# An antibody Fv against a streptococcal tail assembly chaperone

The target was a Streptococcus tail assembly chaperone: MQLTINDKTYEVRFGVKFVRAMDEKYRLNSNGVEFGAGLEATAGFLLNQKITTLADYLYYGTITEKPRPSQNDIDDYLDTVEDIEAVFNEVVAELEASNASKLYIAKAKKEILANQA

The starting heavy (HC) and light (LC) chains, each numbered sequentially, were: VH: EVQLVESGGGLVQPGGSLRLSCVASGLISSLEAYSWVRQAPGKGLEWVSAIIEVKGSTYYSDSVKGRFTISRDSSMNTLYLQMDSLRVEDTAVYFCAREQLRVQPKGSGNSDYWDYWGQGTLVTVSS VL: QSVVTQPPSVSAAPGQKVTISCSGGSFGSDKILVSWYQQLPGTAPKLLIYDNNKRASGIPDRFSGSKSGTSATLDITGLQTGDEADYYCGTYDDSVKENVFGGGTKLTVL

Here is the predicted structure of the unmutated complex.
């Protein structure tokens, strides 16, 4: 998946580096232990089309780029993109295709279906 | 709204075994943790065991370690407590409780708290 | 030895204020947070306060909590006869790596 911001093209990759960065941002505490749970905490919000979650996925999905887009660049891109739903759908498709993220997305979809029953 | 319903309590002899169940209804999430908390007749609350599915980890009080096993059904709607080598001091009402997991910045404080509780199930260990 | 201590009982008249204390050696750490539970006779515990001073959903502001030094407190103002219950503080004890509760405080409303 690619983003074009200010005539610069960036690759969005949902690999292990992306998952690790998400785990650093999204922390849980329980039973005396702090641990990362990035995709566990956010995949459901992404599937329910929460815009700030999409921004984080694009921001950390570009973590391997040099130079990298800023958080403000990602936010401004999302404010102005013509078809926001297409962006959500493409991100979900890329997450489903990636070995690092596909099991997390499958689990989140299963949880959404179970909560609808 | 989360609802928790415990079952499987009863009378058992010392050294016996019993399996408790807790059926959770409402929101299904891997971001929740569950605990068993017991209360002996006329006594206070005692934390027994916890399971954190998202981390895949289990925790036990020293009083039950090696004798009790907490587990969760793959559907994430039923919690179990397998109790082996039961003792008279294990006599209590056993509550199932939900621990609230919170997404917080790295380095935040540790806090476990239980926002939903079941009604409890009575386990009596007696000859 | 007990790592979390509460007085066994407190009492006050309707409309008055009561303070229930909870003492723990680890409470001096900002990383250790205290919760409070109400248990009405014959019922399951109910969360009142988490994170030292935050009210759970649906809990009126006449219930408040605080933590300072090795002590945490639950304050209940405007006492009602329906407040007659057992009250427990709960926390994580890093020294034994367990969740722990105080011994409980019986509130009598006279």
């Amino acid at each position: 998946m690619q983003l074009t911001i200010n005539d610069k093209t960036y690759e969005v990759r949902f690999g292990v580096k992306f998952v690790r960065a998400m785990d650093e941002k999204y922390r849980l505490n329980s039973n005396g232990v702090e641990f990362g749970a990035g995709l566990e905490a956010t995949a459901g919000f992404l599937l329910n089309q929460k815009i700030t979650t999409l921004a984080d996925y694009l921001y950390y999905g570009t973590i391997t780029e040099k130079p990298r887009p800023s958080q403000n660049d990602i936010d401004d891109y999302l404010d102005t993109v013509e078809d926001i739903e297409a962006v959500f759908n493409e991100v979900v498709a890329e997450l489903e295709a990636s070995n690092a993220s596909k099991l997390y997305i499958a689990k989140a979809k299963k949880e959404i279906l179970a909560n609808q029953a | 709204e989360v609802q928790l319903v415990e079952s499987g309590g009863g009378l058992v002899q010392p050294g016996g075994s019993l399996r408790l169940s807790c059926v959770a209804s409402g929101l299904i999430s891997s971001l929740e943790a569950y605990s068993w908390v017991r209360q002996a007749p006329g006594k206070g609350l005692e934390w027994v065991s916890a399971i954190i599915e998202v981390k895949g980890s289990t925790y036990y009080s020293d009083s039950v370690k090696g004798r009790f096993t907490i587990s969760r059904d793959s559907s994430m709607n039923t919690l179990y407590l397998q109790m082996d080598s039961l003792r008279v001091e294990d006599t209590a009402v056993y509550f199932c409780a939900r621990e609230q997991l919170r997404v917080q910045p790295k380095g935040s404080g540790n806090s476990d708290y239980w926002d939903y509780w079941g009604q409890g199930t009575l386990v009596t260990v007696s000859s | 030895q007990s790592v979390v201590t509460q007085p066994p009982s407190v009492s006050a008249a309707p409309g008055q204020k009561v303070t229930i204390s909870c003492s723990g050696g680890s409470f001096g750490s900002d990383k250790i947070l205290v919760s409070w539970y109400q248990q009405l006779p014959g019922t399951a515990p109910k969360l009142l306060i988490y994170d030292n001073n935050k009210r759970a959903s649906g809990i009126p502001d006449r219930f408040s909590g605080s933590k300072s030094g090795t002590s945490a407190t639950l304050d209940i103002t405007g006492l009602q006869t329906g407040d007659e219950a057992d009250y427990y503080c709960g926390t994580y004890d890093d020294s034994v790596k367990e969740n722990v509760f105080g011994g409980g405080t019986k509130l009598t409303v006279l």

Every structure and every verdict on an edit came from computational prediction, not measurement.

## The heavy-chain loops

The first variant changed HC E to S at position 32 and V to L at position 54. The glutamate had no stable contact, while the valine rested against target F35 and E40. It scored above the start and became the current lead. S32 stayed free, L54 kept the valine's partners, and HC L101 reached target S30. Leucine may have covered F35 better, though neither edit was tested alone.

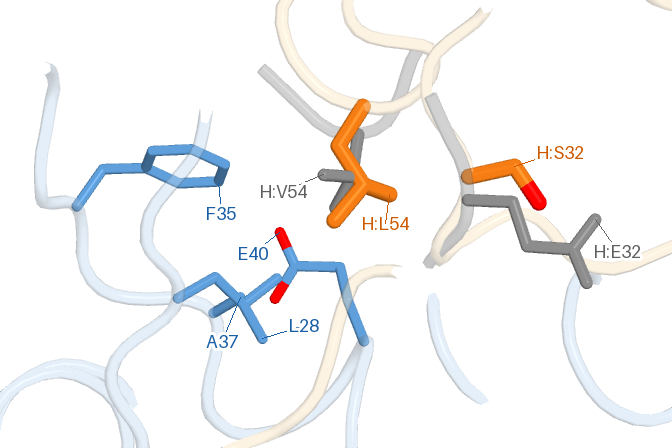
HC V to L at position 54 and E to S at 32 near target F35 and E40, with old side chains gray, new orange and target blue. Throughout, dashed lines are the polar contacts of just the one model drawn; the description keeps to bonds found in a majority of the models.

Next came HC S to Y at position 29, S to N at 30 and G to Q at 109. S29 had grazed target E111, S30 had hydrogen-bonded to it, and G109 had brushed target N29. The set was predicted to be harmful. Y29 reached target N48 and I112, but N30 lost the bonds to E111, perhaps a poor exchange.

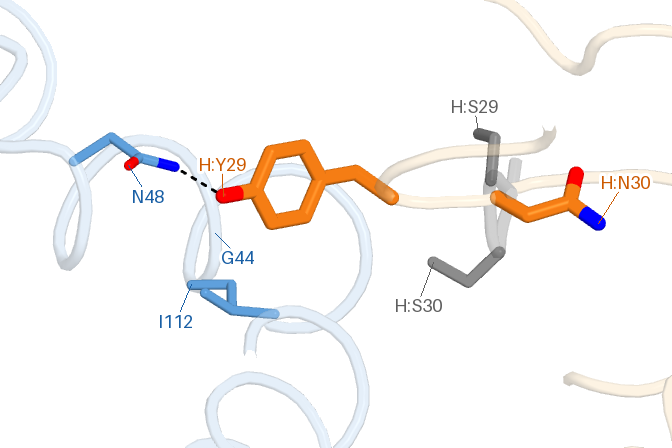
HC S to Y at position 29 and S to N at 30 near target N48 and I112, with the old binder overlaid on the new pose.

HC L to Y at position 101 and N to Y at 110 replaced a leucine against target L28 and S30 and an asparagine skimming target N29 through G32. This scored far below the current lead. Y101 added target F35 and Y110 leaned on G32, so the contacts left the drop unexplained.

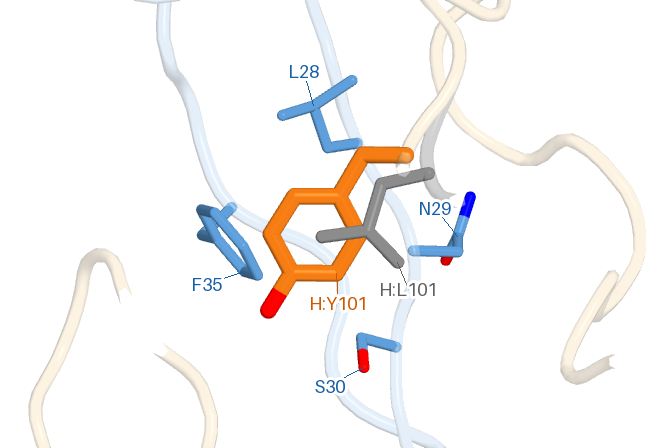
HC L to Y at position 101 beside target L28, S30 and F35.

Another variant combined HC S to T at position 29, E to R at 99, R to E at 102 and V to P at 103. E99 had bonded to target S30 and V103 had met target Y26; the others touched only lightly. It scored about level and was not kept. Proline added target L28 and A41, and R99 bonded to target N29's backbone, possibly offsetting LC N99's lost bond to target N31.

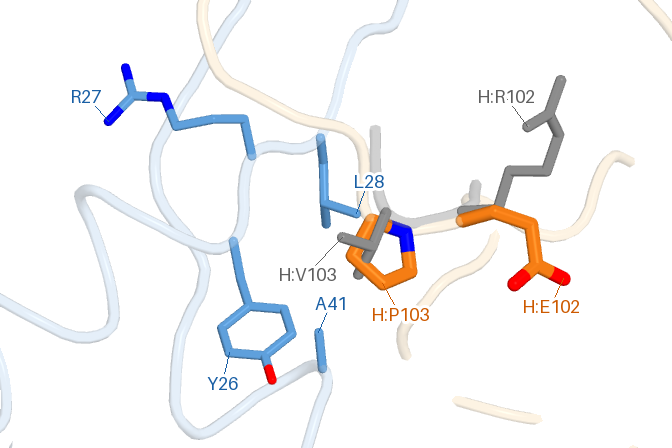
HC V to P at position 103 and R to E at 102 beside target Y26, R27 and L28.

Then came HC I to Y at position 28, S to T at 29, K to I at 55 and Q to R at 104. The old residues had met target N115, E111 (faintly), F35 and R27, respectively. The set was predicted to be helpful and became the current lead. Y28 kept a backbone bond to N115 and added packing against target A114 and N115, while the others kept their partners. A ring along the helix and a nonpolar neighbor for F35 were both plausible contributors.

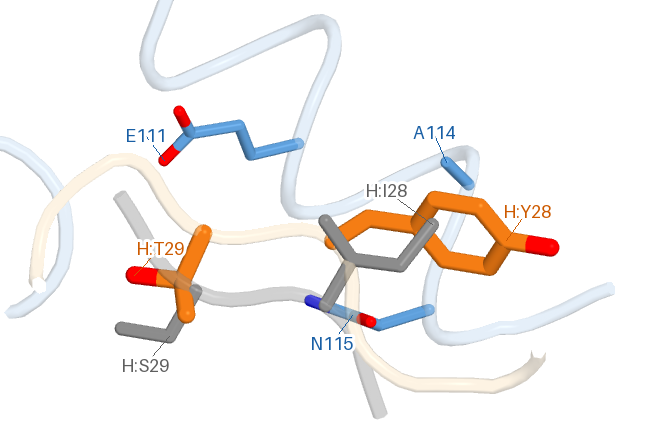
HC I to Y at position 28 and S to T at 29 beside target E111, A114 and N115.

## The rim and the terminal helix

HC G to N at position 56 and S to G at 108 accompanied LC S to D at position 29. Only S108 had touched the target, lightly at E34. The edits were predicted to be harmless but were not retained. None of the new residues made lasting contact, which probably explained the indifference.

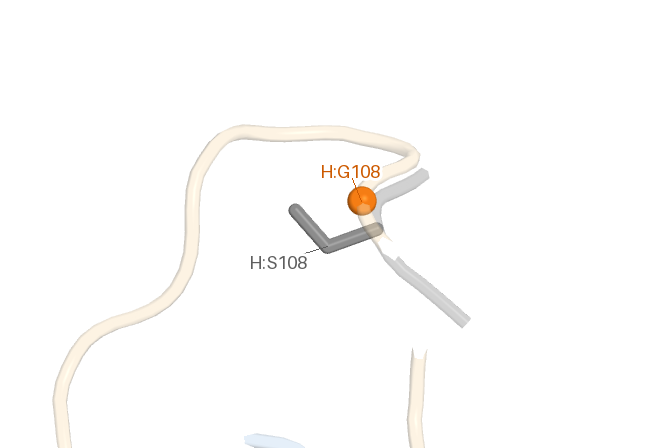
HC S to G at position 108, with no target residue near enough to draw.

HC Y to P at position 28, T to S at 29 and I to R at 55 came with LC D to G at position 30. Y28 had held target A114 and N115, and I55 target F35; the others touched little or nothing. This scored below the current lead. R55 still met F35, but P28 lost its hold, plausibly because proline lacks both an aromatic ring and a backbone NH.

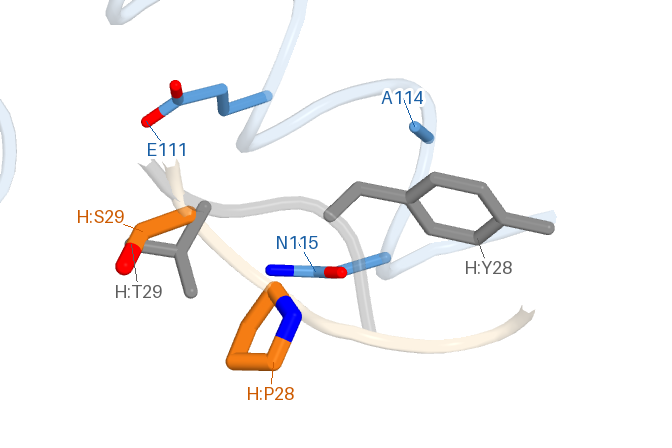
HC Y to P at position 28 and T to S at 29 near target E111, A114 and N115.

## The target's N31 turn and its surroundings

HC A to H at position 50, Q to L at 100 and D to E at 115 followed. Only the alanine had reached the target, just grazing N31. The variant scored above the current lead and replaced it. H50 hydrogen-bonded to target S30 and pressed against N31, while L100 and E115 stayed clear. Elsewhere, HC S30 gained a bond to target K107 and HC E99 lost its bond to target S30. Either histidine's contacts or indirect shaping of CDR-H3 could have contributed.

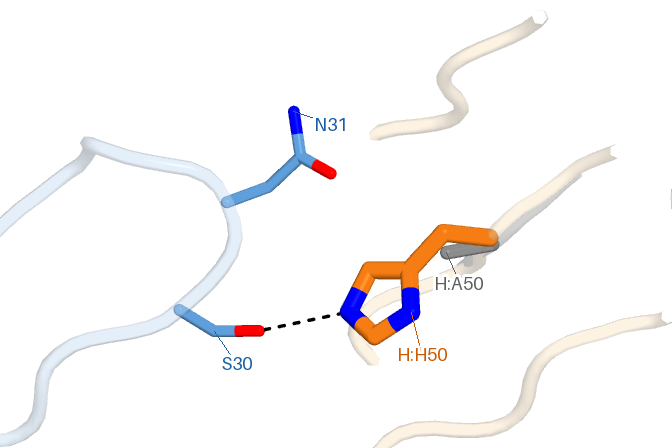
HC A to H at position 50 beside target S30 and N31.

The next variant carried HC Y to W at position 28, T to H at 29, L to Y at 31 and Y to T at 59. Y28 had covered target A114 and N115, T29 had grazed E111, L31 had met E40 and A41, and Y59 N31. It scored far below the current lead. W28 kept only the backbone bond and Y31 made merely glancing contact, although T59 bonded to N31. The larger rings may have fitted poorly.

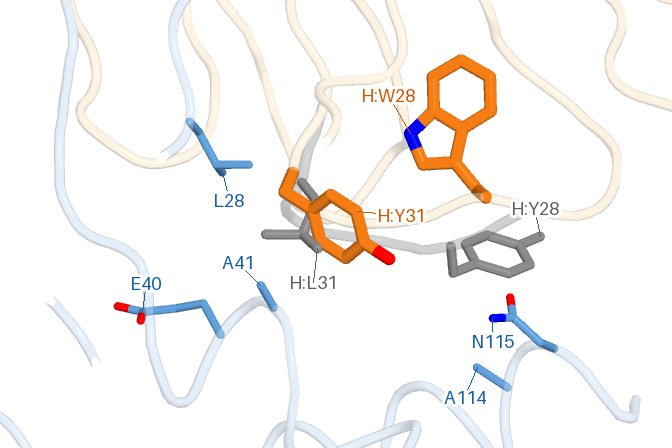
HC Y to W at position 28 and L to Y at 31 near target E40, A41, A114 and N115.

HC L to Y at position 54, R to W at 104 and S to T at 108 altered, respectively, packing on target F35 and E40, a backbone bond to R27, and faint contact with N29 and E34. The set was predicted to be very harmful. Y54 added target A37 and W104 added N29, but HC L101 and N110 lost packing at the turn, suggesting that the bulk shifted CDR-H3.

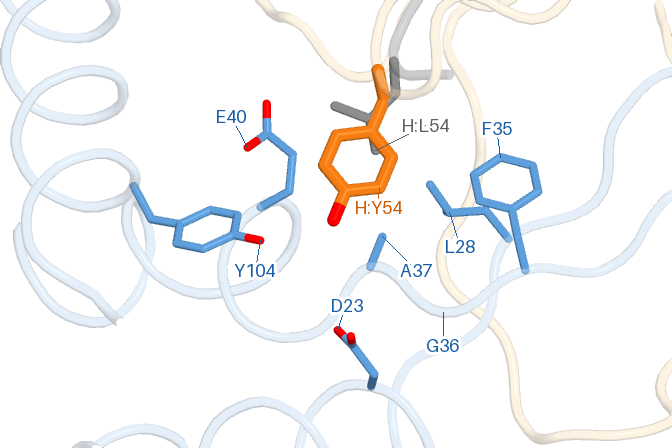
HC L to Y at position 54 beside target F35, A37 and E40.

HC L to Y at position 27, T to L at 29 and Y to F at 59 joined LC K to R at position 97. Y59 had rested on target N31; the others had brushed target N115, E111 and N31. The result scored below the current lead. F59 added target V33, and Y27 took over packing on N115. HC Y28 lost its packing on target A114 and N115, perhaps because the neighboring rings competed.

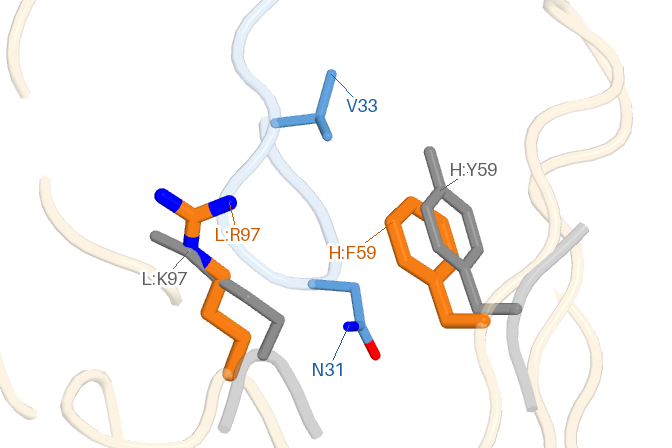
HC Y to F at position 59 and LC K to R at 97 near target N31 and V33.

Next were HC T to K at position 29, I to Y at 55 and R to D at 104, where the old residues had met target E111 (lightly), F35 and R27. This scored far below the current lead. Those contacts survived and Y55 bonded to target G36's backbone, but HC L54 lost F35 and HC S30 lost target K107. Tyrosine may have crowded its neighbor.

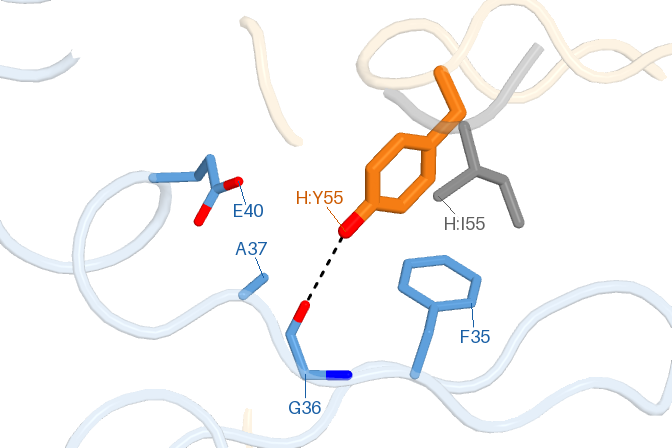
HC I to Y at position 55 beside target F35 and G36.

HC I to K at position 55, Y to Q at 59 and N to H at 110 replaced residues lying against target F35, N31 and G32, respectively. They were predicted to be harmful. H110 bonded to G32's backbone and met N31, while LC Y92 lost its bond to N31's backbone. The larger histidine possibly disturbed that arrangement.

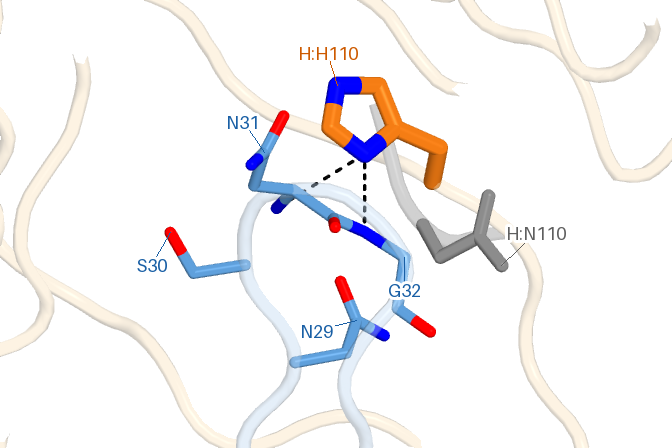
HC N to H at position 110 beside target N31 and G32.

Then came HC L to V at position 31, I to L at 52, S to L at 108 and D to L at 112. L31 had touched target E40 and A41, I52 target S30 and F35, and S108 very little; D112 had hydrogen-bonded to target S30 and N31. The variant scored far below the current lead. V31 traded A41 for target L28, L52 lost F35, and L112 could not reproduce aspartate's bonds. These losses likely outweighed L108's new backbone bond to target N29.

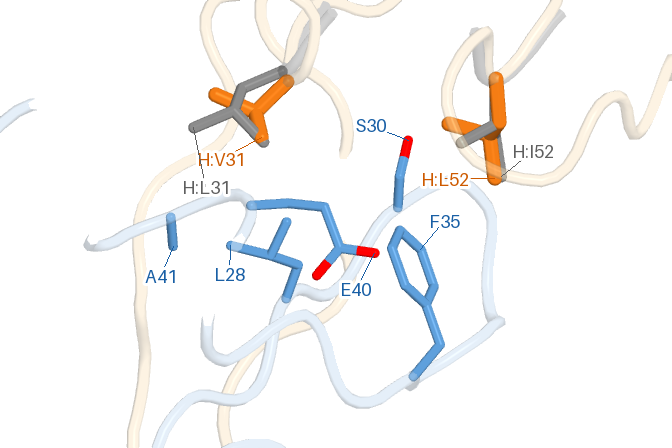
HC L to V at position 31 and I to L at 52 near target S30, F35, E40 and A41.

## Where both chains meet the turn

HC R to F at position 102 and R to T at 104 accompanied LC Y to N at position 92. R102 had skimmed target R27 and L28, R104 had paired with R27's backbone, and Y92 had covered target N31 and G32. This was predicted to be harmful. The HC positions kept their contacts, but N92 lost G32 and a bond to N31's backbone, probably for lack of reach.

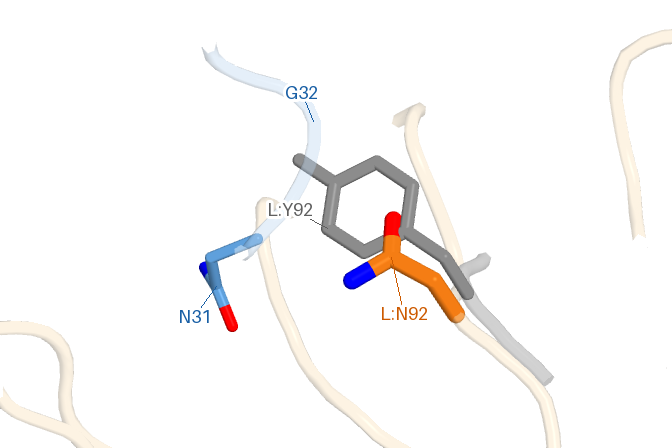
LC Y to N at position 92 beside target N31 and G32.

HC D to E at position 112 came with LC Y to V at position 92 and N to D at 99. Each old residue had hydrogen-bonded to target N31. The variant scored below the current lead. E112 kept that bond but lost target S30, while V92 and D99 lost their bonds. Although HC H50 gained one to N31, the turn seemed sensitive to side-chain length and charge.

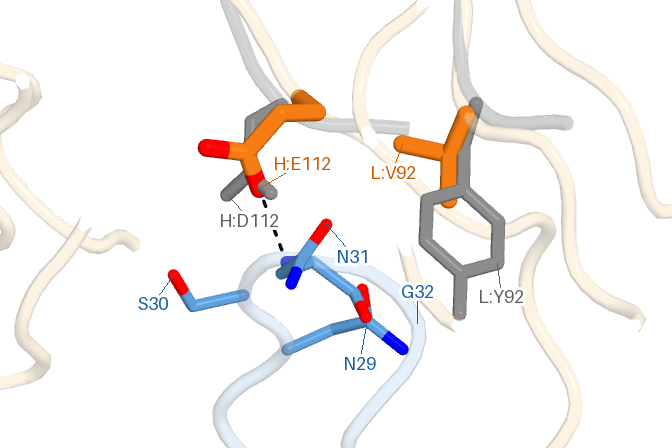
HC D to E at position 112 and LC Y to V at 92 beside target S30, N31 and G32.

HC H to A at position 50 and E to Q at 99 joined LC S to D at position 29. H50 had engaged target S30 and N31, E99 had grazed target S30, and the LC serine had been free. This scored about level with the current lead and was not adopted. A50 only brushed N31, and the other new residues made no lasting contact. Histidine therefore looked dispensable, unless the accompanying edits compensated.

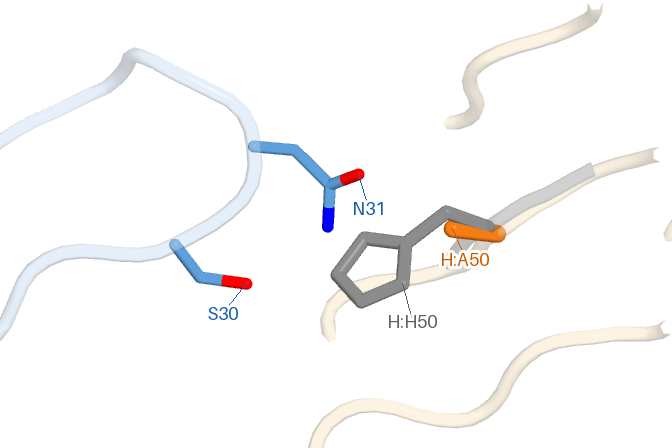
HC H to A at position 50 beside target S30 and N31.

## The whole interface

The best design was the eighth variant, which scored far above the start with a confidently predicted interface. It carried HC Y28, T29, S32, H50, L54, I55, L100, R104 and E115, with the LC unchanged.

Its sequence was: VH: EVQLVESGGGLVQPGGSLRLSCVASGLYTSLSAYSWVRQAPGKGLEWVSHIIELIGSTYYSDSVKGRFTISRDSSMNTLYLQMDSLRVEDTAVYFCARELLRVRPKGSGNSDYWEYWGQGTLVTVSS VL: QSVVTQPPSVSAAPGQKVTISCSGGSFGSDKILVSWYQQLPGTAPKLLIYDNNKRASGIPDRFSGSKSGTSATLDITGLQTGDEADYYCGTYDDSVKENVFGGGTKLTVL

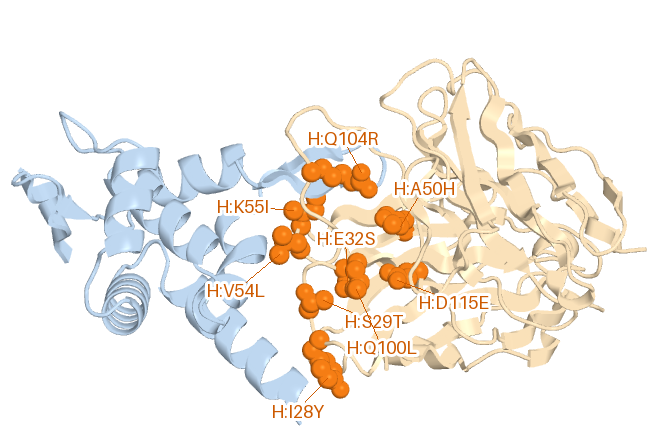
The final complex, with target pale blue, binder pale orange and changed side chains as orange spheres.

Because edits always came in groups, the preferences at single positions remained inferences. The predictions favored tyrosine at HC 28 against target A114 and N115, and a small hydrogen-bonding serine at HC 30 near target K107 and E111. Around target L28, F35, E40 and A41, they favored leucine or isoleucine at HC 31, 52, 54, 55 and 101.

At the target's S30 to G32 turn, they favored keeping the hydrogen bonds of HC D112, LC Y92 and LC N99. HC 104 paired with target R27 through its backbone whatever the side chain, and the unedited HC K106 supplied a salt bridge to target E24.

The predictions disfavored variants with tyrosine at those aliphatic positions, proline or tryptophan at HC 28, or replacements for HC D112 or LC Y92, even when new contacts appeared.